The target is a BON domain-containing protein from Micrococcales. The site lies along a helix and the loop and strand that follow it.

Target sequence: MIDNHISLSDRSSKDDTENRIRDALVRNTQVDADNVKVRVIGTRVTLSGEVHSWSEKQQAGRAAWSSPNVTDVENRLYVESY

Starting binder: SSPALAKFILSLIKTLAEKGDKALVRKKLKEYLKNGGSIEAAFETIEKRLSKYKRDKSPEAAKLVEPAMSAFAILQDIVNQ

A model of the two together, with the target as the first chain:
Amino acid sequence: MIDNHISLSDRSSKDDTENRIRDALVRNTQVDADNVKVRVIGTRVTLSGEVHSWSEKQQAGRAAWSSPNVTDVENRLYVESY
Amino acid sequence: SSPALAKFILSLIKTLAEKGDKALVRKKLKEYLKNGGSIEAAFETIEKRLSKYKRDKSPEAAKLVEPAMSAFAILQDIVNQ
């Protein structure tokens, strides 16, 4: 049986990408990772949820862009100003 | 305008790629912001370049990924100050 629709490498790469980004959020940012949803579709990452500052929003974006398997980041994080 | 900003950002990325001159790039980004440039537009423009270089399979584009990341980091540091 030859691979028909989704290769194991595609699925493994998606899981690795999400894990790497979440790890980077925890390790390299001031962001509470529990308030951030990371969604990976192919090589596109969508970040959603809430952060406390513009700095945190950009830190999270940079974490996503740092992944070697990412070609597009949609940063939908909302800055909660209080 | 958007075409002018794209050309400006490309010049910064090339400066980083060719010379590694982070101080010059920081100075130019600070001037852009001082002159009323949009922070969001600048980040968006850098992100469009990152997307382009990461999708491109050529060695020339691959060499520009780290310079573009550096431009992102420099702008991020300026805004965080």

The binder's third and fourth helices covered the target's Trp54, Gln58, Arg62 and Trp65, reaching as far as Thr71. All structures and binding effects described here were computed, and none was measured.

## Trial 1: Positions 47 and 51

Glu47Asp with Ser51Asp scored below the starting design, which remained the incumbent. The variant could not be placed reliably. Both original residues had touched the target's Trp65, with Glu47 hydrogen bonding to it. Aspartate has less reach than glutamate, and at 51 it may have been repelled by target Asp72.

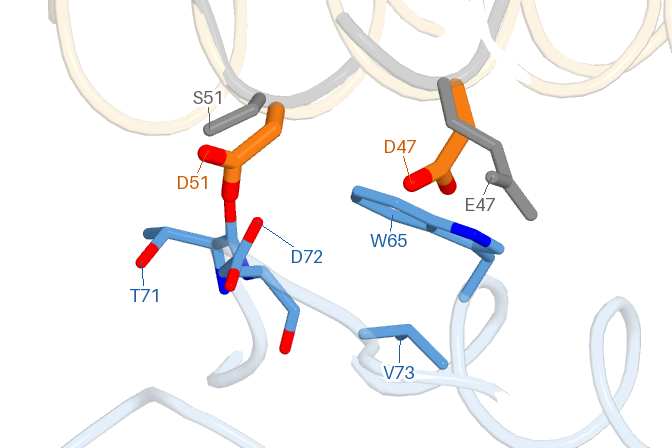
Glu47Asp and Ser51Asp overlaid on the earlier pose near target Trp65, Thr71 and Asp72, with old side chains gray, new ones orange and target residues blue. Dashes in these pictures mark polar contacts in a single prediction; the discussion ignores those that don't recur across predictions.

## Trial 2: Positions 39 and 55

Ile39Lys and Arg55Lys raised predicted affinity, giving a new incumbent. Lys39 lay against target Trp54, as isoleucine had. Lys55 kept arginine's contact with target Thr71 and added a salt bridge to Asp72, a plausible source of the gain, though neither edit was tested alone.

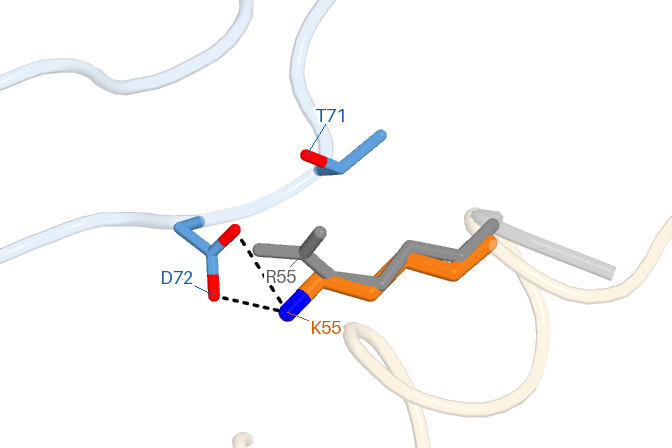
Arg55Lys beside target Thr71 and Asp72.

## Trial 3: Positions 43, 54 and 72

Phe43Thr, Lys54Arg and Phe72Ile scored far below the incumbent and were dropped. No dependable pose emerged. The binder's Lys54 had hydrogen bonded to the backbone of target Trp65, Ser67 and Val70, an arrangement that may suit a compact ammonium group better than arginine's broad tip. The other edits removed rings that had covered target Trp54, Gln58 and Arg62.

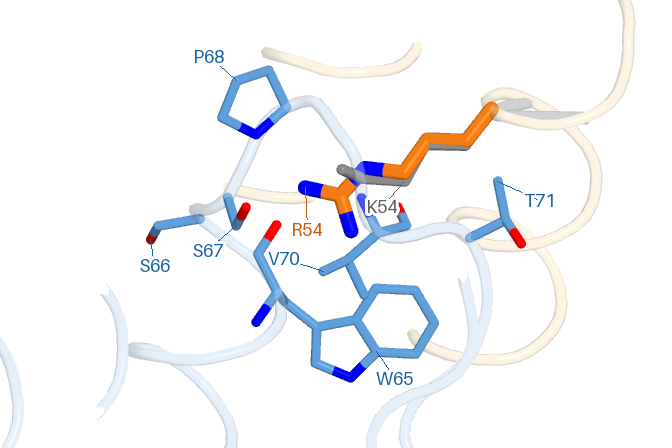
Lys54Arg on the earlier pose, among target Trp65, Ser67 and Val70.

## Trial 4: Positions 2, 19 and 76

With Ser2Glu, Lys19Thr and Gln76Glu, predicted affinity was higher, and all three were carried forward. Positions 2 and 19 had no lasting contact with the target before or after. Glu76 still touched target Gln59 and now formed a salt bridge with Arg62, while the binder's Asn80 gained packing against target Ser55. The charge pair is the likeliest explanation, although indirect effects remain possible.

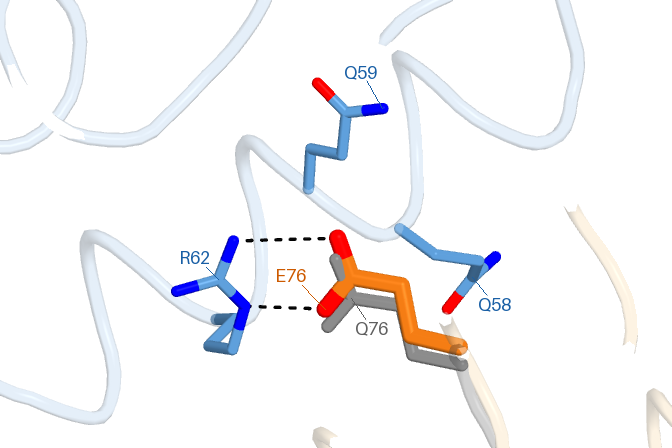
Gln76Glu with target Gln58, Gln59 and Arg62.

## Trial 5: Positions 47, 50 and 54

Glu47Asp, Leu50Ile and Lys54Tyr left predicted affinity far lower, so the incumbent stayed. The variant's placement was uncertain. All three original residues had rested on target Trp65, and tyrosine probably could not reproduce lysine's hydrogen bonds to the nearby backbone.

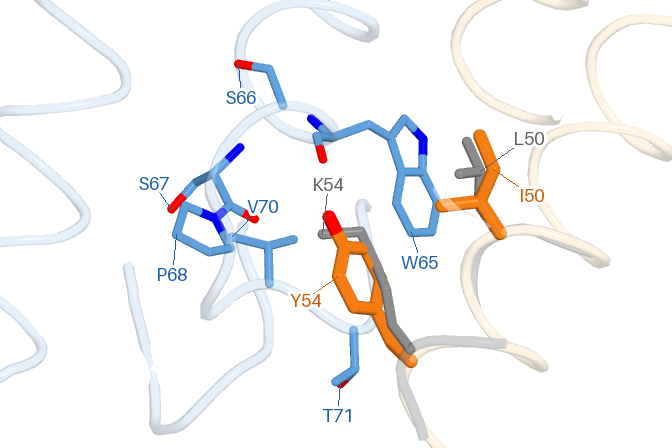
Lys54Tyr and Leu50Ile on the earlier pose, near target Trp65, Ser67 and Val70.

## Trial 6: Positions 47 and 69

Glu47Asp paired with Met69Leu scored far below the incumbent and was discarded. Asp47 retained both the hydrogen bond and the packing with target Trp65. Leu69 touched Trp65 but lost methionine's contact with Ser66, and the binder's Glu76 gained a hydrogen bond to the backbone of target Gln59. These small shifts do not explain so large a drop.

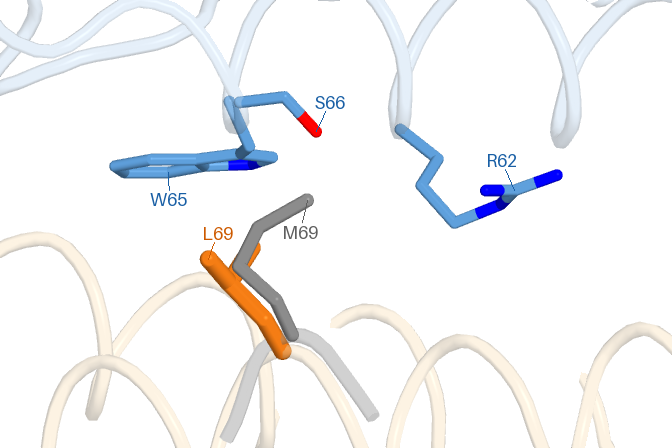
Met69Leu beside target Arg62, Trp65 and Ser66.

## Trial 7: Positions 43 and 50

Predicted affinity fell sharply with Phe43Leu and Leu50Phe, and neither was kept. The modelled complex was unreliable. Phe43 had spanned target Trp54 and Gln58, while Leu50 sat against Trp65, where a rigid ring may have been too bulky.

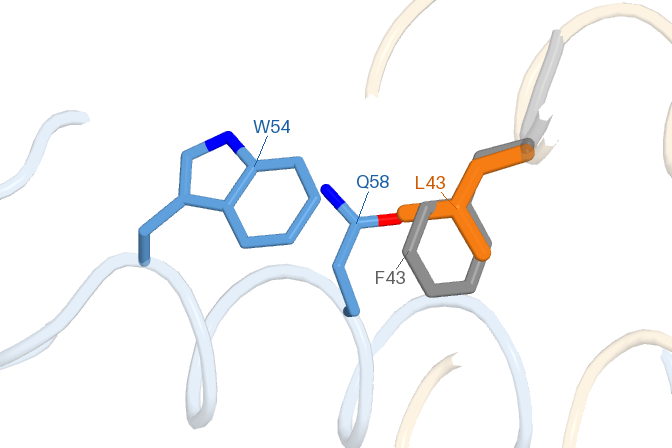
Phe43Leu on the earlier pose, next to target Trp54 and Gln58.

## Trial 8: Positions 69 and 76

Met69Phe with Glu76Asp scored far below the incumbent, which stood. Phe69 added target Arg62 to methionine's contacts with Trp65 and Ser66. Asp76 preserved the salt bridge to Arg62 but no longer reached Gln59. Crowding by the ring or the acid's shorter reach may have outweighed the added contact.

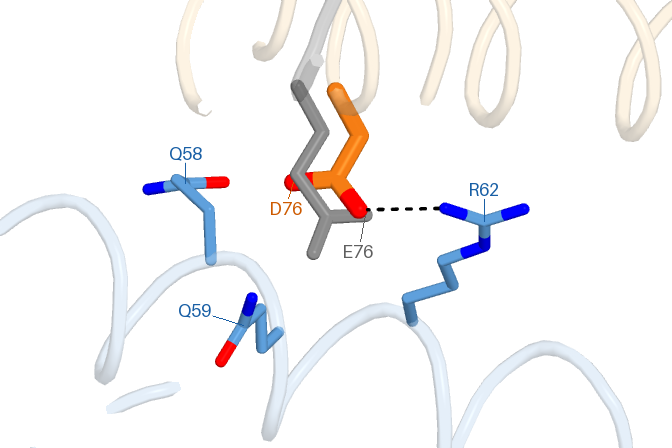
Glu76Asp with target Gln58, Gln59 and Arg62.

## Trial 9: Positions 47 and 50

Glu47Gly and Leu50Val were rejected with a much lower predicted affinity. No trustworthy pose was found. Both edits trimmed side chains that had enclosed target Trp65, presumably exposing its ring and removing its hydrogen bond partner. Glycine also tends to destabilize helices.

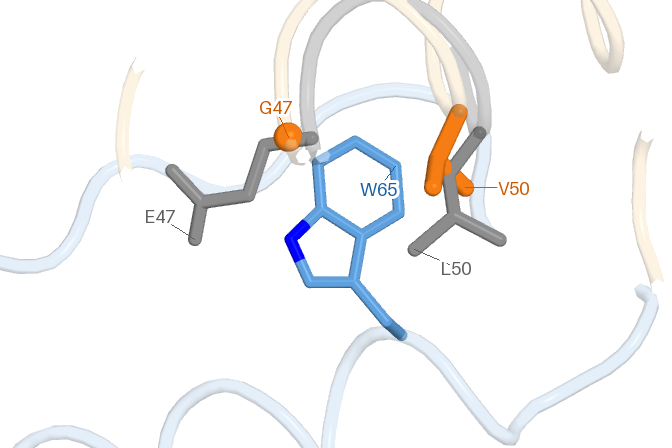
Glu47Gly and Leu50Val beside target Trp65.

## Trial 10: Positions 39, 72 and 76

The combination of Lys39Ile, Phe72Glu and Glu76Lys scored far below the incumbent and was set aside. Its position on the target was unresolved. Ile39 merely restored the starting residue, so suspicion falls on the others. Glu72 replaced a ring lying on target Gln58 and Arg62, and Lys76 put a positive charge where an acid had paired with Arg62.

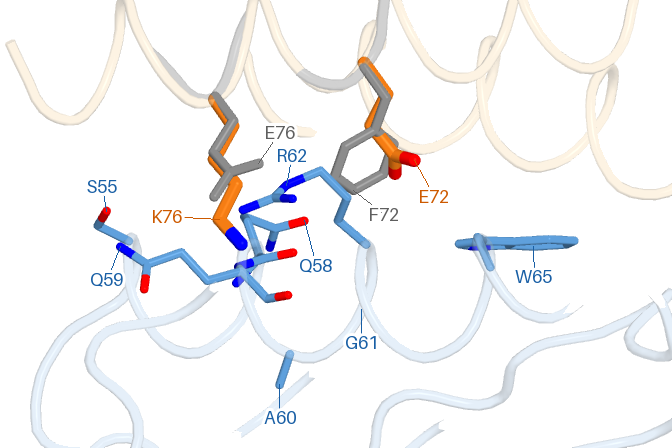
Glu76Lys and Phe72Glu on the earlier pose, near target Gln58, Gln59 and Arg62.

## Trial 11: Positions 39, 54 and 72

Lys39Trp, Lys54Ser and Phe72Gln lowered predicted affinity greatly, leaving the incumbent in place. The variant had no convincing pose. Serine was probably too short for the target backbone that Lys54 had reached, and glutamine offered less nonpolar surface than Phe72. The effect of a tryptophan beside target Trp54 could not be separated out.

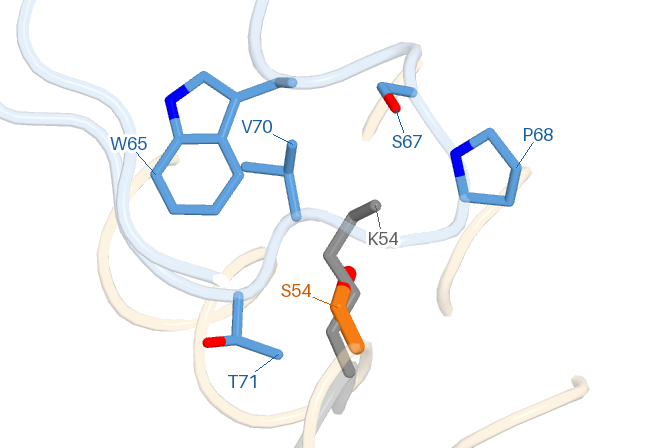
Lys54Ser on the earlier pose, facing target Trp65, Ser67 and Val70.

## Trial 12: Positions 43, 72 and 80

Phe43Tyr, Phe72Glu and Asn80Ile also scored far below the incumbent and went no further. The binding arrangement was uncertain. Isoleucine's side chain could not supply Asn80's hydrogen bond to target Ser55, and the other edits added polar groups where phenylalanines had flanked target Gln58. Any of them could have contributed.

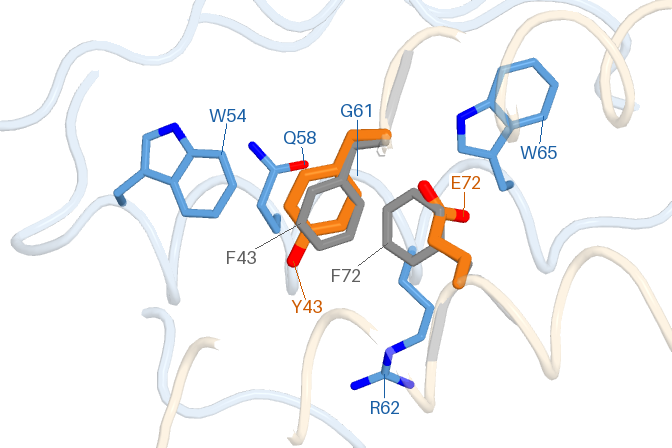
Phe72Glu and Phe43Tyr on the earlier pose, near target Trp54, Gln58 and Arg62.

## Trial 13: Positions 43 and 54

For Phe43Leu with Lys54Ile, predicted affinity was far lower, and the incumbent held. The variant could not be docked with confidence. Leucine reduced the bulk beside target Gln58, but the chemically larger change was at 54, where isoleucine had no side-chain donor for the target's backbone.

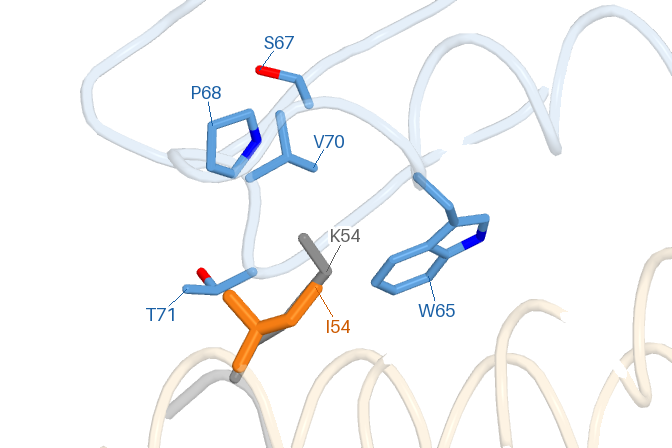
Lys54Ile on the earlier pose, among target Trp65, Ser67 and Val70.

## Trial 14: Positions 55 and 76

Lys55Gly and Glu76Tyr scored well below the incumbent, a large drop that ruled the pair out. No reliable pose resulted. The edits removed the charged partners of target Asp72 and Arg62, which may have loosened both ends of the interface.

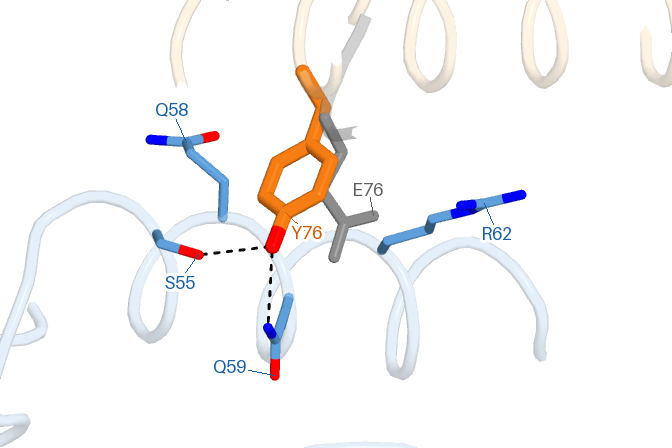
Glu76Tyr with target Ser55, Gln58, Gln59 and Arg62.

## Trial 15: Positions 51 and 69

Ser51Gln plus Met69Tyr gave a far lower predicted affinity and was not retained. The placement was again doubtful. The binder's small Ser51 had touched target Trp65 while hydrogen bonding to Asp72 and the Thr71 backbone. Glutamine there, or tyrosine in Met69's place against Trp65 and Ser66, may have needed too much room.

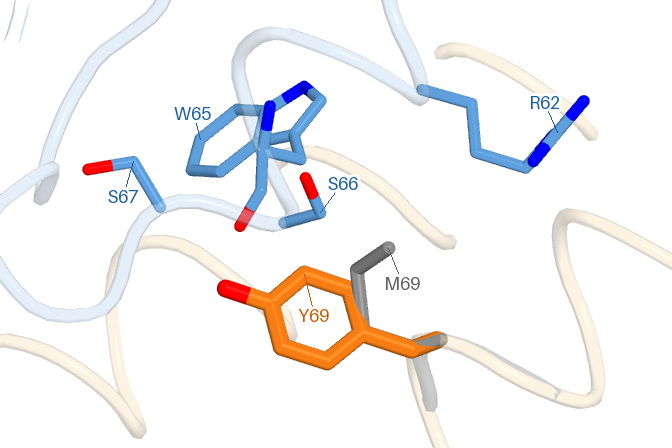
Met69Tyr on the earlier pose, near target Arg62, Trp65 and Ser66.

## Trial 16: Positions 43 and 69

Phe43Leu together with Met69Leu scored above the incumbent and replaced it. Leu43 kept target Gln58 but let go of Trp54, as did the binder's Glu40, while Leu69 held both Trp65 and Ser66. The binder's Ala73 now touched target Arg62, and Glu76 left that arginine to hydrogen bond with Ser55 and lie against Gln58. The helices may have settled more snugly, though the contacts alone do not establish this. Both leucines had appeared in losing variants, suggesting that their companion edits or the combinations were responsible.

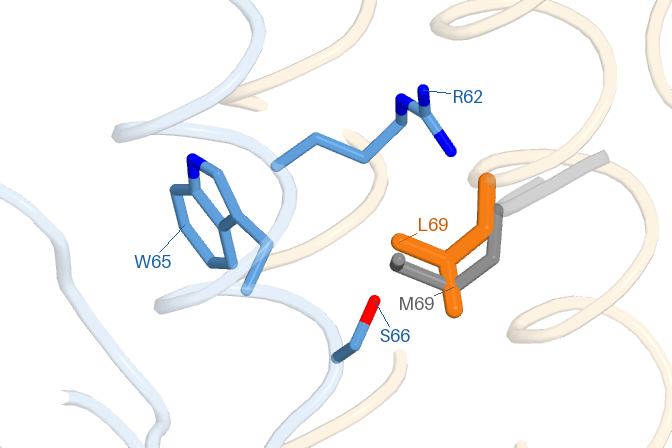
Met69Leu against target Arg62, Trp65 and Ser66.

## What the predictions favor

The overall best design came from trial 16. It carried Ser2Glu, Lys19Thr, Ile39Lys, Phe43Leu, Arg55Lys, Met69Leu and Gln76Glu, and it scored far above the start, with a confidently modelled interface.

Final binder: SEPALAKFILSLIKTLAETGDKALVRKKLKEYLKNGGSKEAALETIEKRLSKYKKDKSPEAAKLVEPALSAFAILEDIVNQ

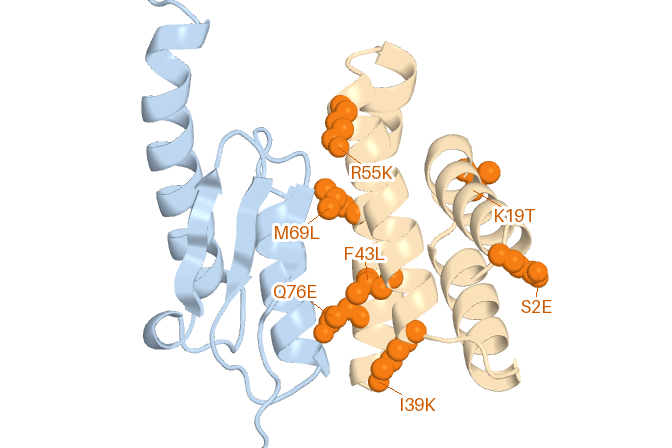
The whole final complex, with the target pale blue, the binder pale orange and side chains that differ from the start as orange spheres.

The predictions favor surrounding target Trp65 with the binder's Glu47, Leu50, a small Ser51 and an aliphatic Leu69, while Lys54 donates hydrogen bonds to the neighboring backbone. They also favor Lys55 opposite target Asp72, and nonpolar Leu43 and Phe72 over the target's Gln58 and Arg62 stretch. At the other end, Lys39 and Val79 cover target Trp54, and Glu76 and Asn80 hydrogen bond to Ser55.

The changes to avoid are replacing Lys54, Phe72 or Glu76, shortening Glu47, enlarging Ser51, and putting aromatic rings at 50 or 69. Every variant with one of these scored lower, but each carried other edits too, so the individual warnings remain inferences.